# Designing a minibinder for a Rugosimonospora SCP2 domain-containing protein

Target, the SCP2 domain-containing protein: MPDPTVELFDRLARRGHDPFLEQVRGTVRFDLATDAEILYWSVTIDRGNVRVSRDEGDADCIVHTTKARFDRVATGSANAMAMLLRAEMIVHGDVQLLVMLERLLPGPPGARGPQLALGLR

Starting binder: MLKELFEEAIRVVDDDDSFNAFATEFVKKMQEMTKNGEVDEDGFEIAIDLYSIIDYRIGYQNTKDEEDKERFLRLIEERIEIIRKRL

Predicted complex (target, then binder):
């Protein structure tokens, strides 16, 4: 079975240039806990381009959750911001970066809100 | 507590730096209140609506498209009025 987290980050890395992201700069790191270890995925946004790495590095925004919870985000089964507000994912740092990055994540089923309206573009 | 967060959002909605700081504080406060059992499902639904203002305002400050800017401003005003009636 494909790993939905890997597939999500591969899709992000393949986006190419996105004009909507041209004025955003920074790195969001996702720390995904498993039974054995913490997995790191860093997403860097720079001048409309998205890069993904797996190394633990400095970040402007760090999101802590479990791998299992993040798999639900990666498949579109859960909305990332709703999980943040419910404290199922914990954020430290610049939320502006996460808000802009969240626009690139799959749309959540049954969610009500502005991301669904904008995501239909 | 949500009313106070909403009023702060309105107070800072016109300044990029102040609003970015508010967005970070809003998420932190919501996570604290949720962990403390202080948010029921109605409160969570209001918080999602309030997050929509954050989403639109941060989109507004980061887009170069003038039609998107106008759309974001309209959506912000509409959402403010909806939340005001619920609080």
């Amino acid at each position: 079975m494909p790993d939905p987290t890997v597939e999500l980050f591969d899709r992000l890395a393949r986006r190419g240039h996105d004009p909507f992201l041209e004025q955003v700069r920074g790195t969001v790191r996702f720390d995904l806990a498993t039974d054995a270890e913490i997995l790191y995925w860093s997403v860097t946004i720079d001048r409309g381009n998205v890069r993904v790495s797996r190394d633990e590095g400095d970040a402007d925004c760090i999101v802590h959750t479990t791998k299992a919870r993040f798999d639900r985000v990666a498949t579109g089964s859960a909305n990332a911001m709703a999980m943040l507000l419910r404290a199922e994912m914990i954020v430290h740092g610049d939320v502006q970066l996460l808000v802009m990055l969240e626009r690139l994540l799959p749309g959540p089923p049954g969610a009500r809100g502005p991301q669904l309206a904008l995501g239909l573009r | 507590m949500l009313k106070e967060l909403f009023e702060e959002a309105i107070r800072v909605v016109d300044d990029d730096d102040s609003f970015n700081a508010f967005a970070t504080e809003f998420v932190k406060k919501m996570q604290e209140m949720t962990k403390n059992g202080e948010v029921d499902e109605d409160g969570f639904e209001i918080a999602i609506d309030l997050y929509s203002i954050i989403d639109y305002r941060i989109g507004y400050q980061n887009t170069k498209d003038e039609e998107d800017k106008e759309r974001f401003l309209r959506l912000i005003e509409e959402r403010i009025e909806i939340i005001r009636k619920r609080l």

All structures and binding effects described here are computed predictions, not measurements.

## Alanine 23 to asparagine, phenylalanine 26 to tyrosine, threonine 63 to isoleucine

This mutant is predicted to bind more weakly than the starting binder and is set aside. In the binder's second helix, Asn23 gains a hydrogen bond to target Gln96, while Tyr26 keeps the contact with target Leu85. Ile63, in a loop, trades target Phe20 for Leu120. The binder shifts and loses neighbouring contacts, which may outweigh the new bond.

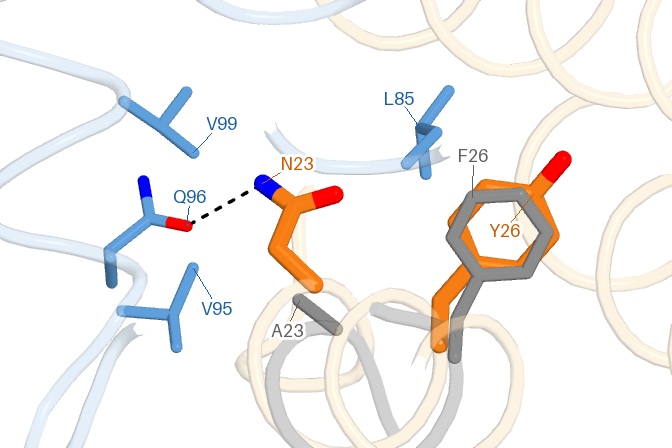
Alanine 23 to asparagine and phenylalanine 26 to tyrosine near target Leu85 and Gln96, with old side chains gray, new ones orange and target residues blue. In every panel, a dashed line is a polar contact in that particular model; only those that persist from model to model count as bonds in the text.

## Isoleucine 54 to methionine, aspartate 55 to proline, threonine 63 to valine

The modelled interaction gets weaker, so the starting design stays. Asp55, in the binder's third helix, forms a salt bridge with target Arg103; proline instead rests against target Val99 and, lacking a backbone NH, may strain the helix. Met54 and Val63 keep their predecessors' contacts.

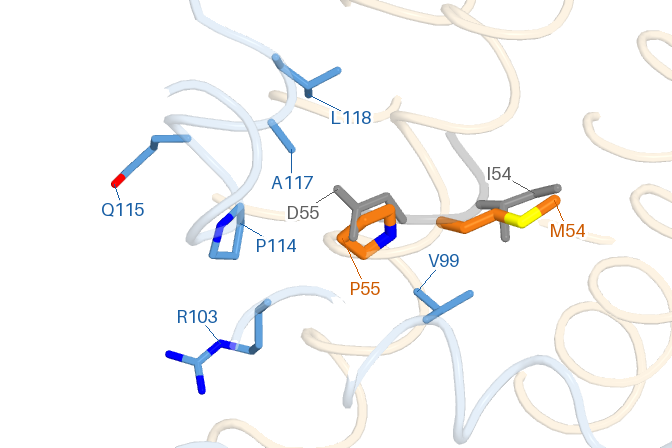
Aspartate 55 to proline and isoleucine 54 to methionine near target Val99 and Arg103.

## Glutamine 31 to asparagine, asparagine 62 to leucine, phenylalanine 72 to tyrosine

Predicted binding weakens, and these swaps are dropped. The binder's Gln31 hydrogen-bonds to the target backbone at Leu84 and Met89, but the shorter asparagine reaches only Leu84, a plausible cost. Leu62 adds contacts with target Phe20 and Gln23, while Tyr72 leaves Phe20 for Leu118.

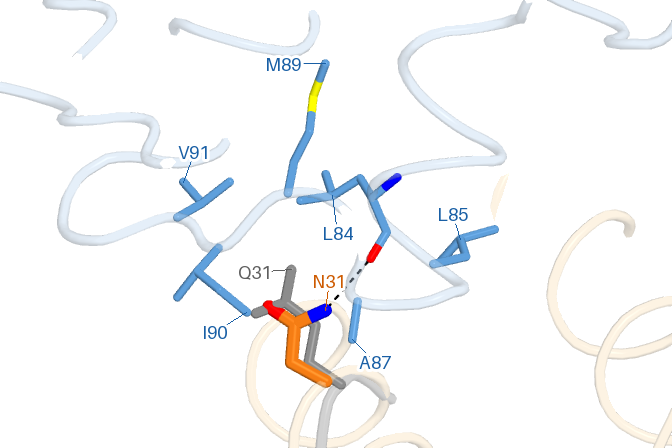
Glutamine 31 to asparagine beside target Leu84 and Met89.

## Lysine 35 to arginine, aspartate 55 to proline, lysine 64 to histidine

This mutant is predicted to bind much more weakly and is discarded. It finds no reliable placement, so its contacts cannot be read. The original binder residues meet target Ala87, Arg103 and Glu22, respectively, the latter pair through salt bridges. Removing those charge pairs while putting proline in a helix may be too much.

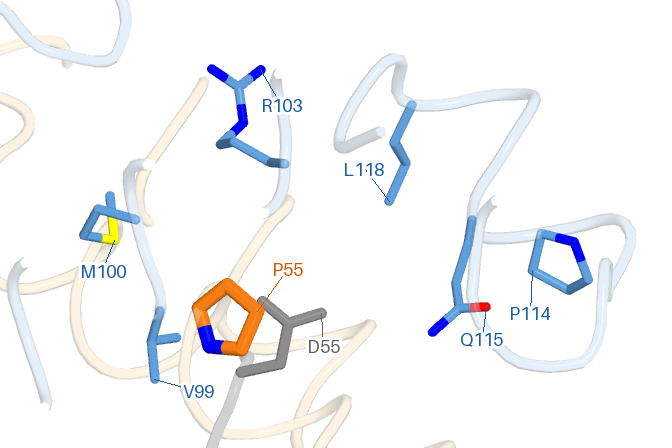
Aspartate 55 to proline, with target Val99, Arg103 and Pro114.

## Threonine 24 to asparagine, threonine 34 to serine, glycine 59 to alanine

The modelled interaction gets stronger, making this the best design so far. The binder's Asn24 and Ser34 preserve hydrogen bonds to the target backbone at Val95 and Leu85, respectively. Ala59 sits against target Phe20, which glycine only grazed, and may steady the third helix. Binder Gln31 gives up its original backbone bonds, however, and no swap can be credited alone.

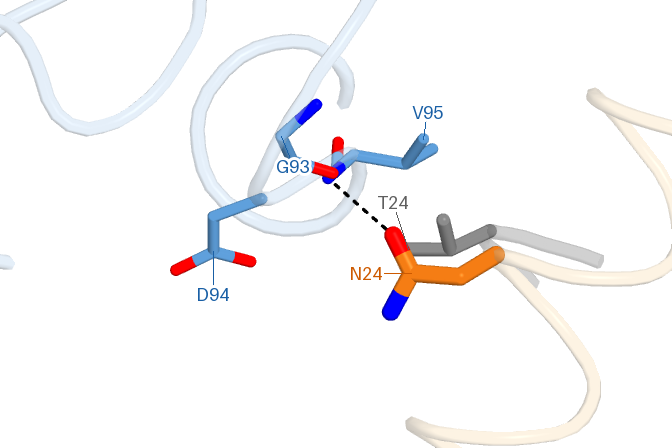
Threonine 24 to asparagine beside target Gly93, Asp94 and Val95.

## Glutamine 31 to arginine, arginine 71 to histidine, leucine 75 to isoleucine

Predicted binding is far weaker than for the best design so far, which stands. The binder's Arg31 still touches target Ile90 but loses the hydrogen bond glutamine now makes to the Val91 backbone. Binder positions 71 and 75 have no lasting target contact either way. A long, charged side chain may suit the Ile90 site poorly, though the contacts hardly explain so large a drop.

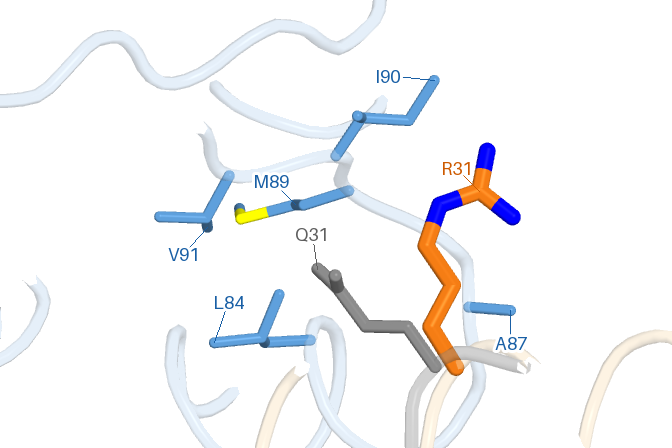
Glutamine 31 to arginine near target Ile90 and Val91.

## Valine 27 to proline, glutamate 41 to isoleucine, phenylalanine 72 to leucine

The modelled interaction gets much weaker, with no dependable docking position, and the mutant is rejected. The binder's Val27 had rested against target Leu84 and Val95, and proline probably distorts this helix. Ile41 cannot reproduce the salt bridge to target Arg86, and Leu72 removes a ring that met target Phe20 and Leu118.

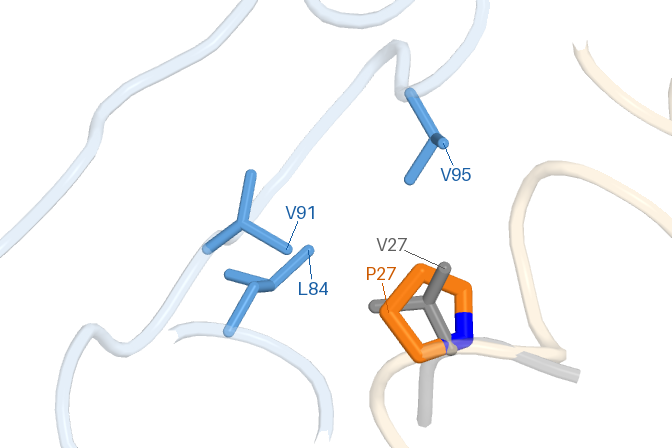
Valine 27 to proline, laid onto the earlier design's pose, near target Leu84 and Val95.

## Phenylalanine 44 to valine, lysine 64 to arginine, arginine 71 to lysine

These swaps weaken predicted binding and are not kept. The binder's Arg64 hydrogen-bonds to target Gln23 but loses lysine's salt bridge to Glu22. Val44 still touches target Arg86, presumably burying less surface than the ring did. Lys71 stays off the interface.

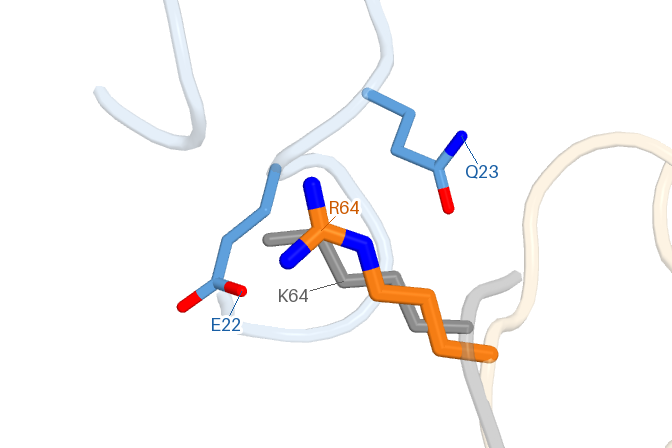
Lysine 64 to arginine beside target Glu22 and Gln23.

## Aspartate 55 to alanine, tyrosine 56 to phenylalanine, arginine 71 to tyrosine

Predicted binding is essentially unchanged, so the best design so far stays. The binder's Ala55 loses the salt bridge to target Arg103 but also escapes the like charge of nearby Glu102. Phe56 gains nonpolar contacts with target Pro114 and Ala117, and Tyr71 brushes Ala117. The bridge looks dispensable here, suggesting that proline's backbone effects mattered in the earlier mutants.

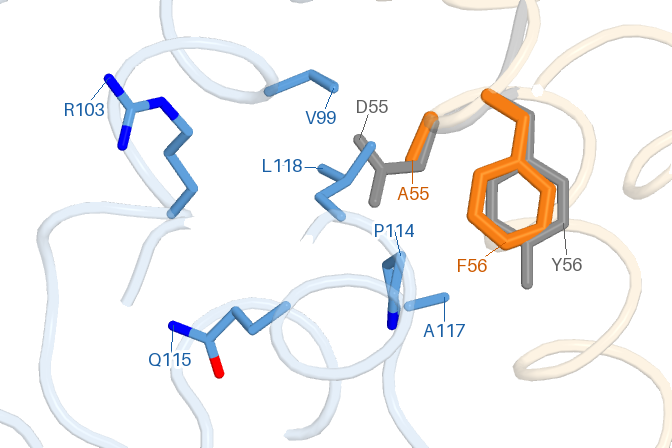
Aspartate 55 to alanine and tyrosine 56 to phenylalanine near target Arg103, Pro114 and Ala117.

## Serine 34 to glutamate, isoleucine 58 to tryptophan, alanine 59 to phenylalanine

The mutant is predicted to bind more weakly and goes no further. The binder's Glu34 exchanges a hydrogen bond to target Leu85 for a salt bridge to Arg86. Trp58 loses target Met100, while Phe59 extends to Arg103, Pro114 and Gln115. Adjacent bulky rings may crowd the interface, since binder Asn62 and Phe72 also lose contacts.

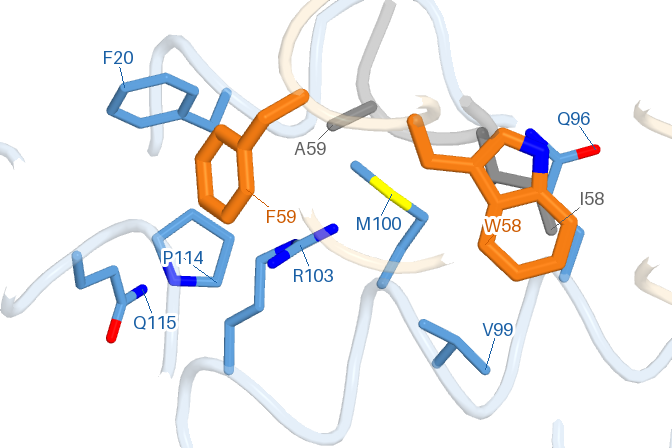
Isoleucine 58 to tryptophan and alanine 59 to phenylalanine near target Phe20, Val99 and Met100.

## Glutamine 31 to proline, tyrosine 51 to leucine, leucine 75 to serine

Here the modelled interaction gets weaker, and nothing carries forward. The binder's Pro31 touches target Leu84 and Ala87 but cannot donate glutamine's hydrogen bond. Leu51 keeps target Met81 and trades Val99 and Pro114 for Leu85. Ser75 lies off the interface, though losing leucine could loosen the binder's own packing.

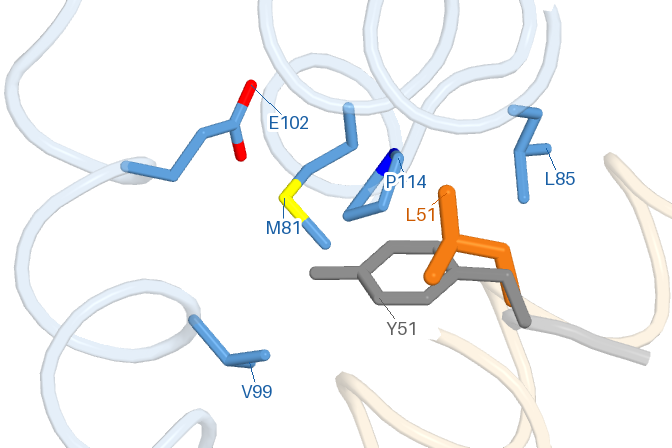
Tyrosine 51 to leucine near target Met81, Leu85 and Val99.

## Leucine 50 to isoleucine, alanine 59 to glycine, phenylalanine 72 to tyrosine

Predicted binding barely moves, and the swaps are not adopted. The binder's Gly59 and Tyr72 both leave target Phe20, but the tyrosine hydrogen-bonds to target Arg103, perhaps compensating. Position 50 has no persistent target contact either way. Ala59 therefore seems not to be essential.

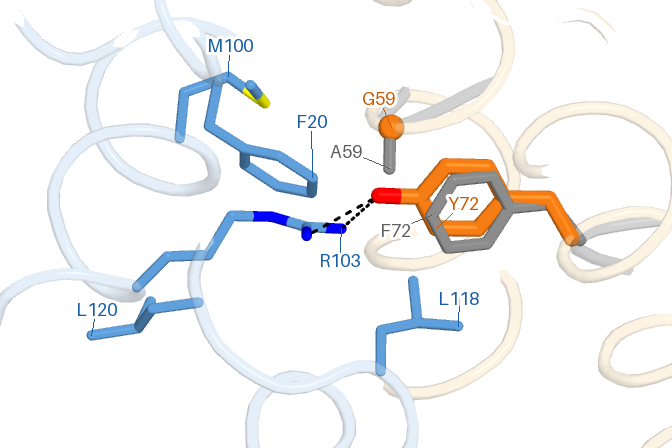
Phenylalanine 72 to tyrosine and alanine 59 to glycine near target Phe20 and Arg103.

## Glutamate 41 to lysine, isoleucine 58 to alanine, alanine 59 to glutamate

Weaker predicted binding leaves the best design so far in place. The binder's Lys41 loses the salt bridge to target Arg86, whose charge it now shares, and the small Ala58 no longer reaches target Gln96. Glu59 pairs with target Arg103, apparently without repaying those losses.

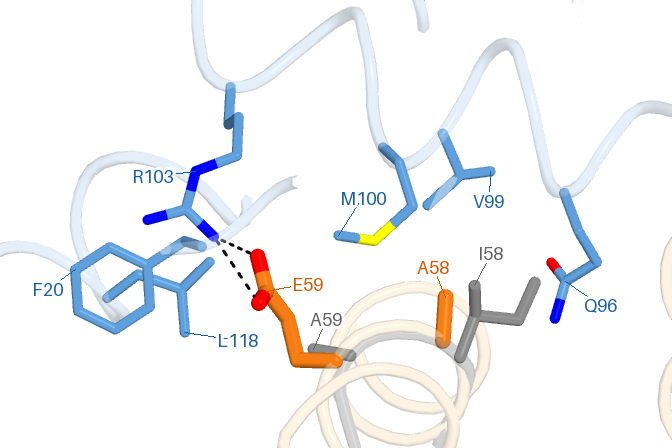
Isoleucine 58 to alanine and alanine 59 to glutamate near target Gln96, Met100 and Arg103.

## Asparagine 20 to glutamine, phenylalanine 26 to leucine, asparagine 62 to alanine

The modelled interaction gets weaker, so this mutant is passed over. The binder's Gln20 loses a hydrogen bond to target Gln96, Leu26 falls short of target Leu85, and Ala62 exchanges target Val24 and Met100 for Phe20. Any of these losses could contribute.

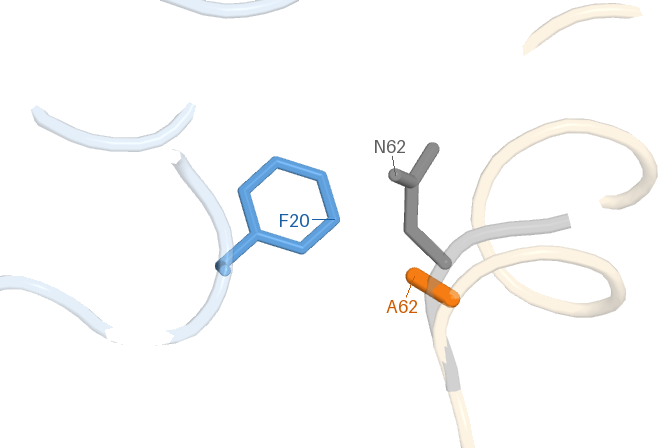
Asparagine 62 to alanine near target Phe20, with the old binder laid onto the new pose.

## Glutamine 31 to methionine, phenylalanine 44 to leucine, asparagine 62 to leucine

This combination is predicted to bind more weakly and is left behind. The binder's Met31 lies against target Leu84, Ile90 and Val91 but loses the backbone hydrogen bond. Leu44 adds target Leu85, and Leu62 trades target Val24 for Phe20. Extra nonpolar contact seems a poor substitute for glutamine's amide.

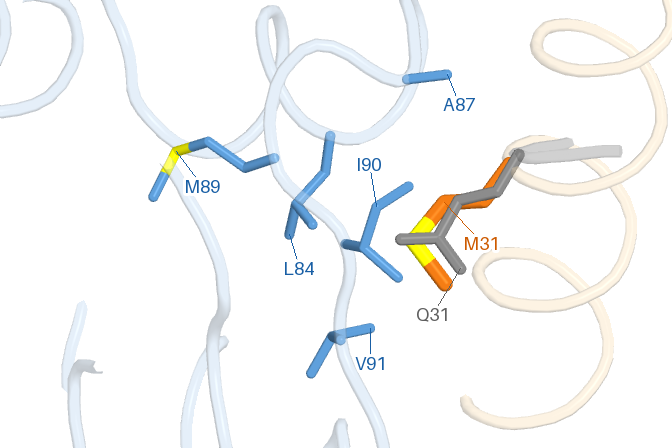
Glutamine 31 to methionine beside target Leu84, Ile90 and Val91.

## Serine 34 to glutamate, tyrosine 51 to valine, asparagine 62 to tyrosine

Predicted to bind more tightly, this mutant becomes the best design so far. The binder's Tyr62 keeps target Val24 and Met100 and adds Gln23 and Gln96, a mixed surface suited to a ring with a polar tip. Glu34 forms a salt bridge with target Arg86, and Val51 settles against target Met81, Leu85 and Ala111. Binder Gln31 regains its original backbone bonds, while Asn20 and Asn24 lose their hydrogen bonds. Glu34 also appeared in a weaker mutant, so the credit belongs to the combination.

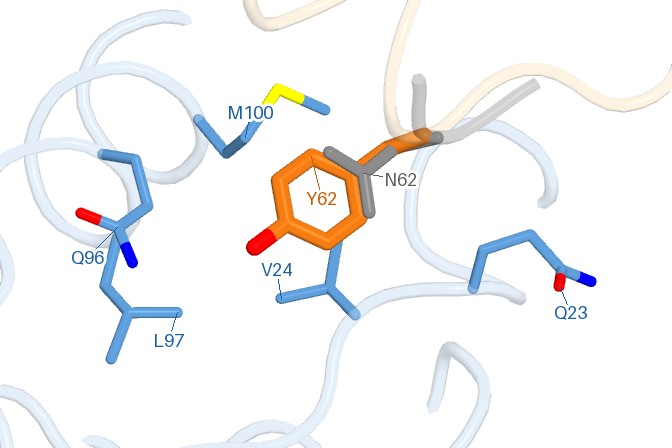
Asparagine 62 to tyrosine among target Gln23, Val24, Gln96 and Met100.

## Serine 52 to glutamate, isoleucine 58 to valine, arginine 79 to glycine

The modelled interaction gets weaker, and the swaps are dropped. The binder's Glu52 gains contact with target Arg112, Gly113 and Pro114, Val58 keeps isoleucine's partners, and position 79 stays clear of the target. The contacts explain little; valine may fill its site less well, or glycine may destabilize the fourth helix.

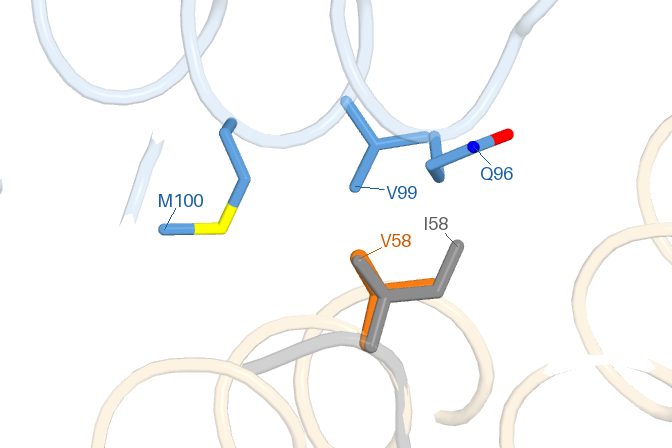
Isoleucine 58 to valine against target Gln96, Val99 and Met100.

## What this target wants from a binder

The best design overall carries Asn24, Glu34, Val51, Ala59 and Tyr62. It is predicted to bind much more tightly than the starting design, with a confidently modelled interface.

Final binder: MLKELFEEAIRVVDDDDSFNAFANEFVKKMQEMEKNGEVDEDGFEIAIDLVSIIDYRIAYQYTKDEEDKERFLRLIEERIEIIRKRL

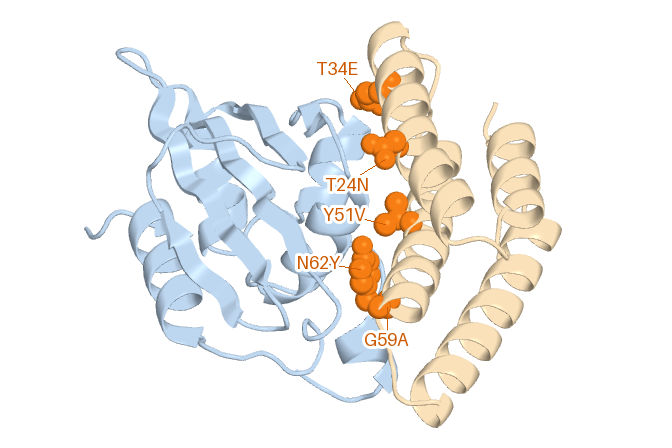
The final complex, with the target pale blue, the binder pale orange and side chains that differ from the start as orange spheres.

Because swaps came in groups, individual preferences are inferences. The predictions favor nonpolar cover for target Met81, Ala82, Leu84 and Leu85, supplied by binder Phe26, Val27, Met30, Phe44, Ile48 and Val51. Beside that patch, they favor glutamine at binder position 31 to hydrogen-bond with the target backbone, and glutamates at 34 and 41 to pair with target Arg86. Around target Gln96 and Met100, they favor isoleucine at binder position 58 and tyrosine at 62, with a small residue at 59. An aromatic ring at binder position 72 suits the area around target Phe20, while the salt bridge to target Arg103 appears optional.

The predictions disfavor proline in the binder's contact helices, replacing Gln31, losing the negative charge at 41, shrinking Phe44 or Ile58, and placing bulky rings together at 58 and 59.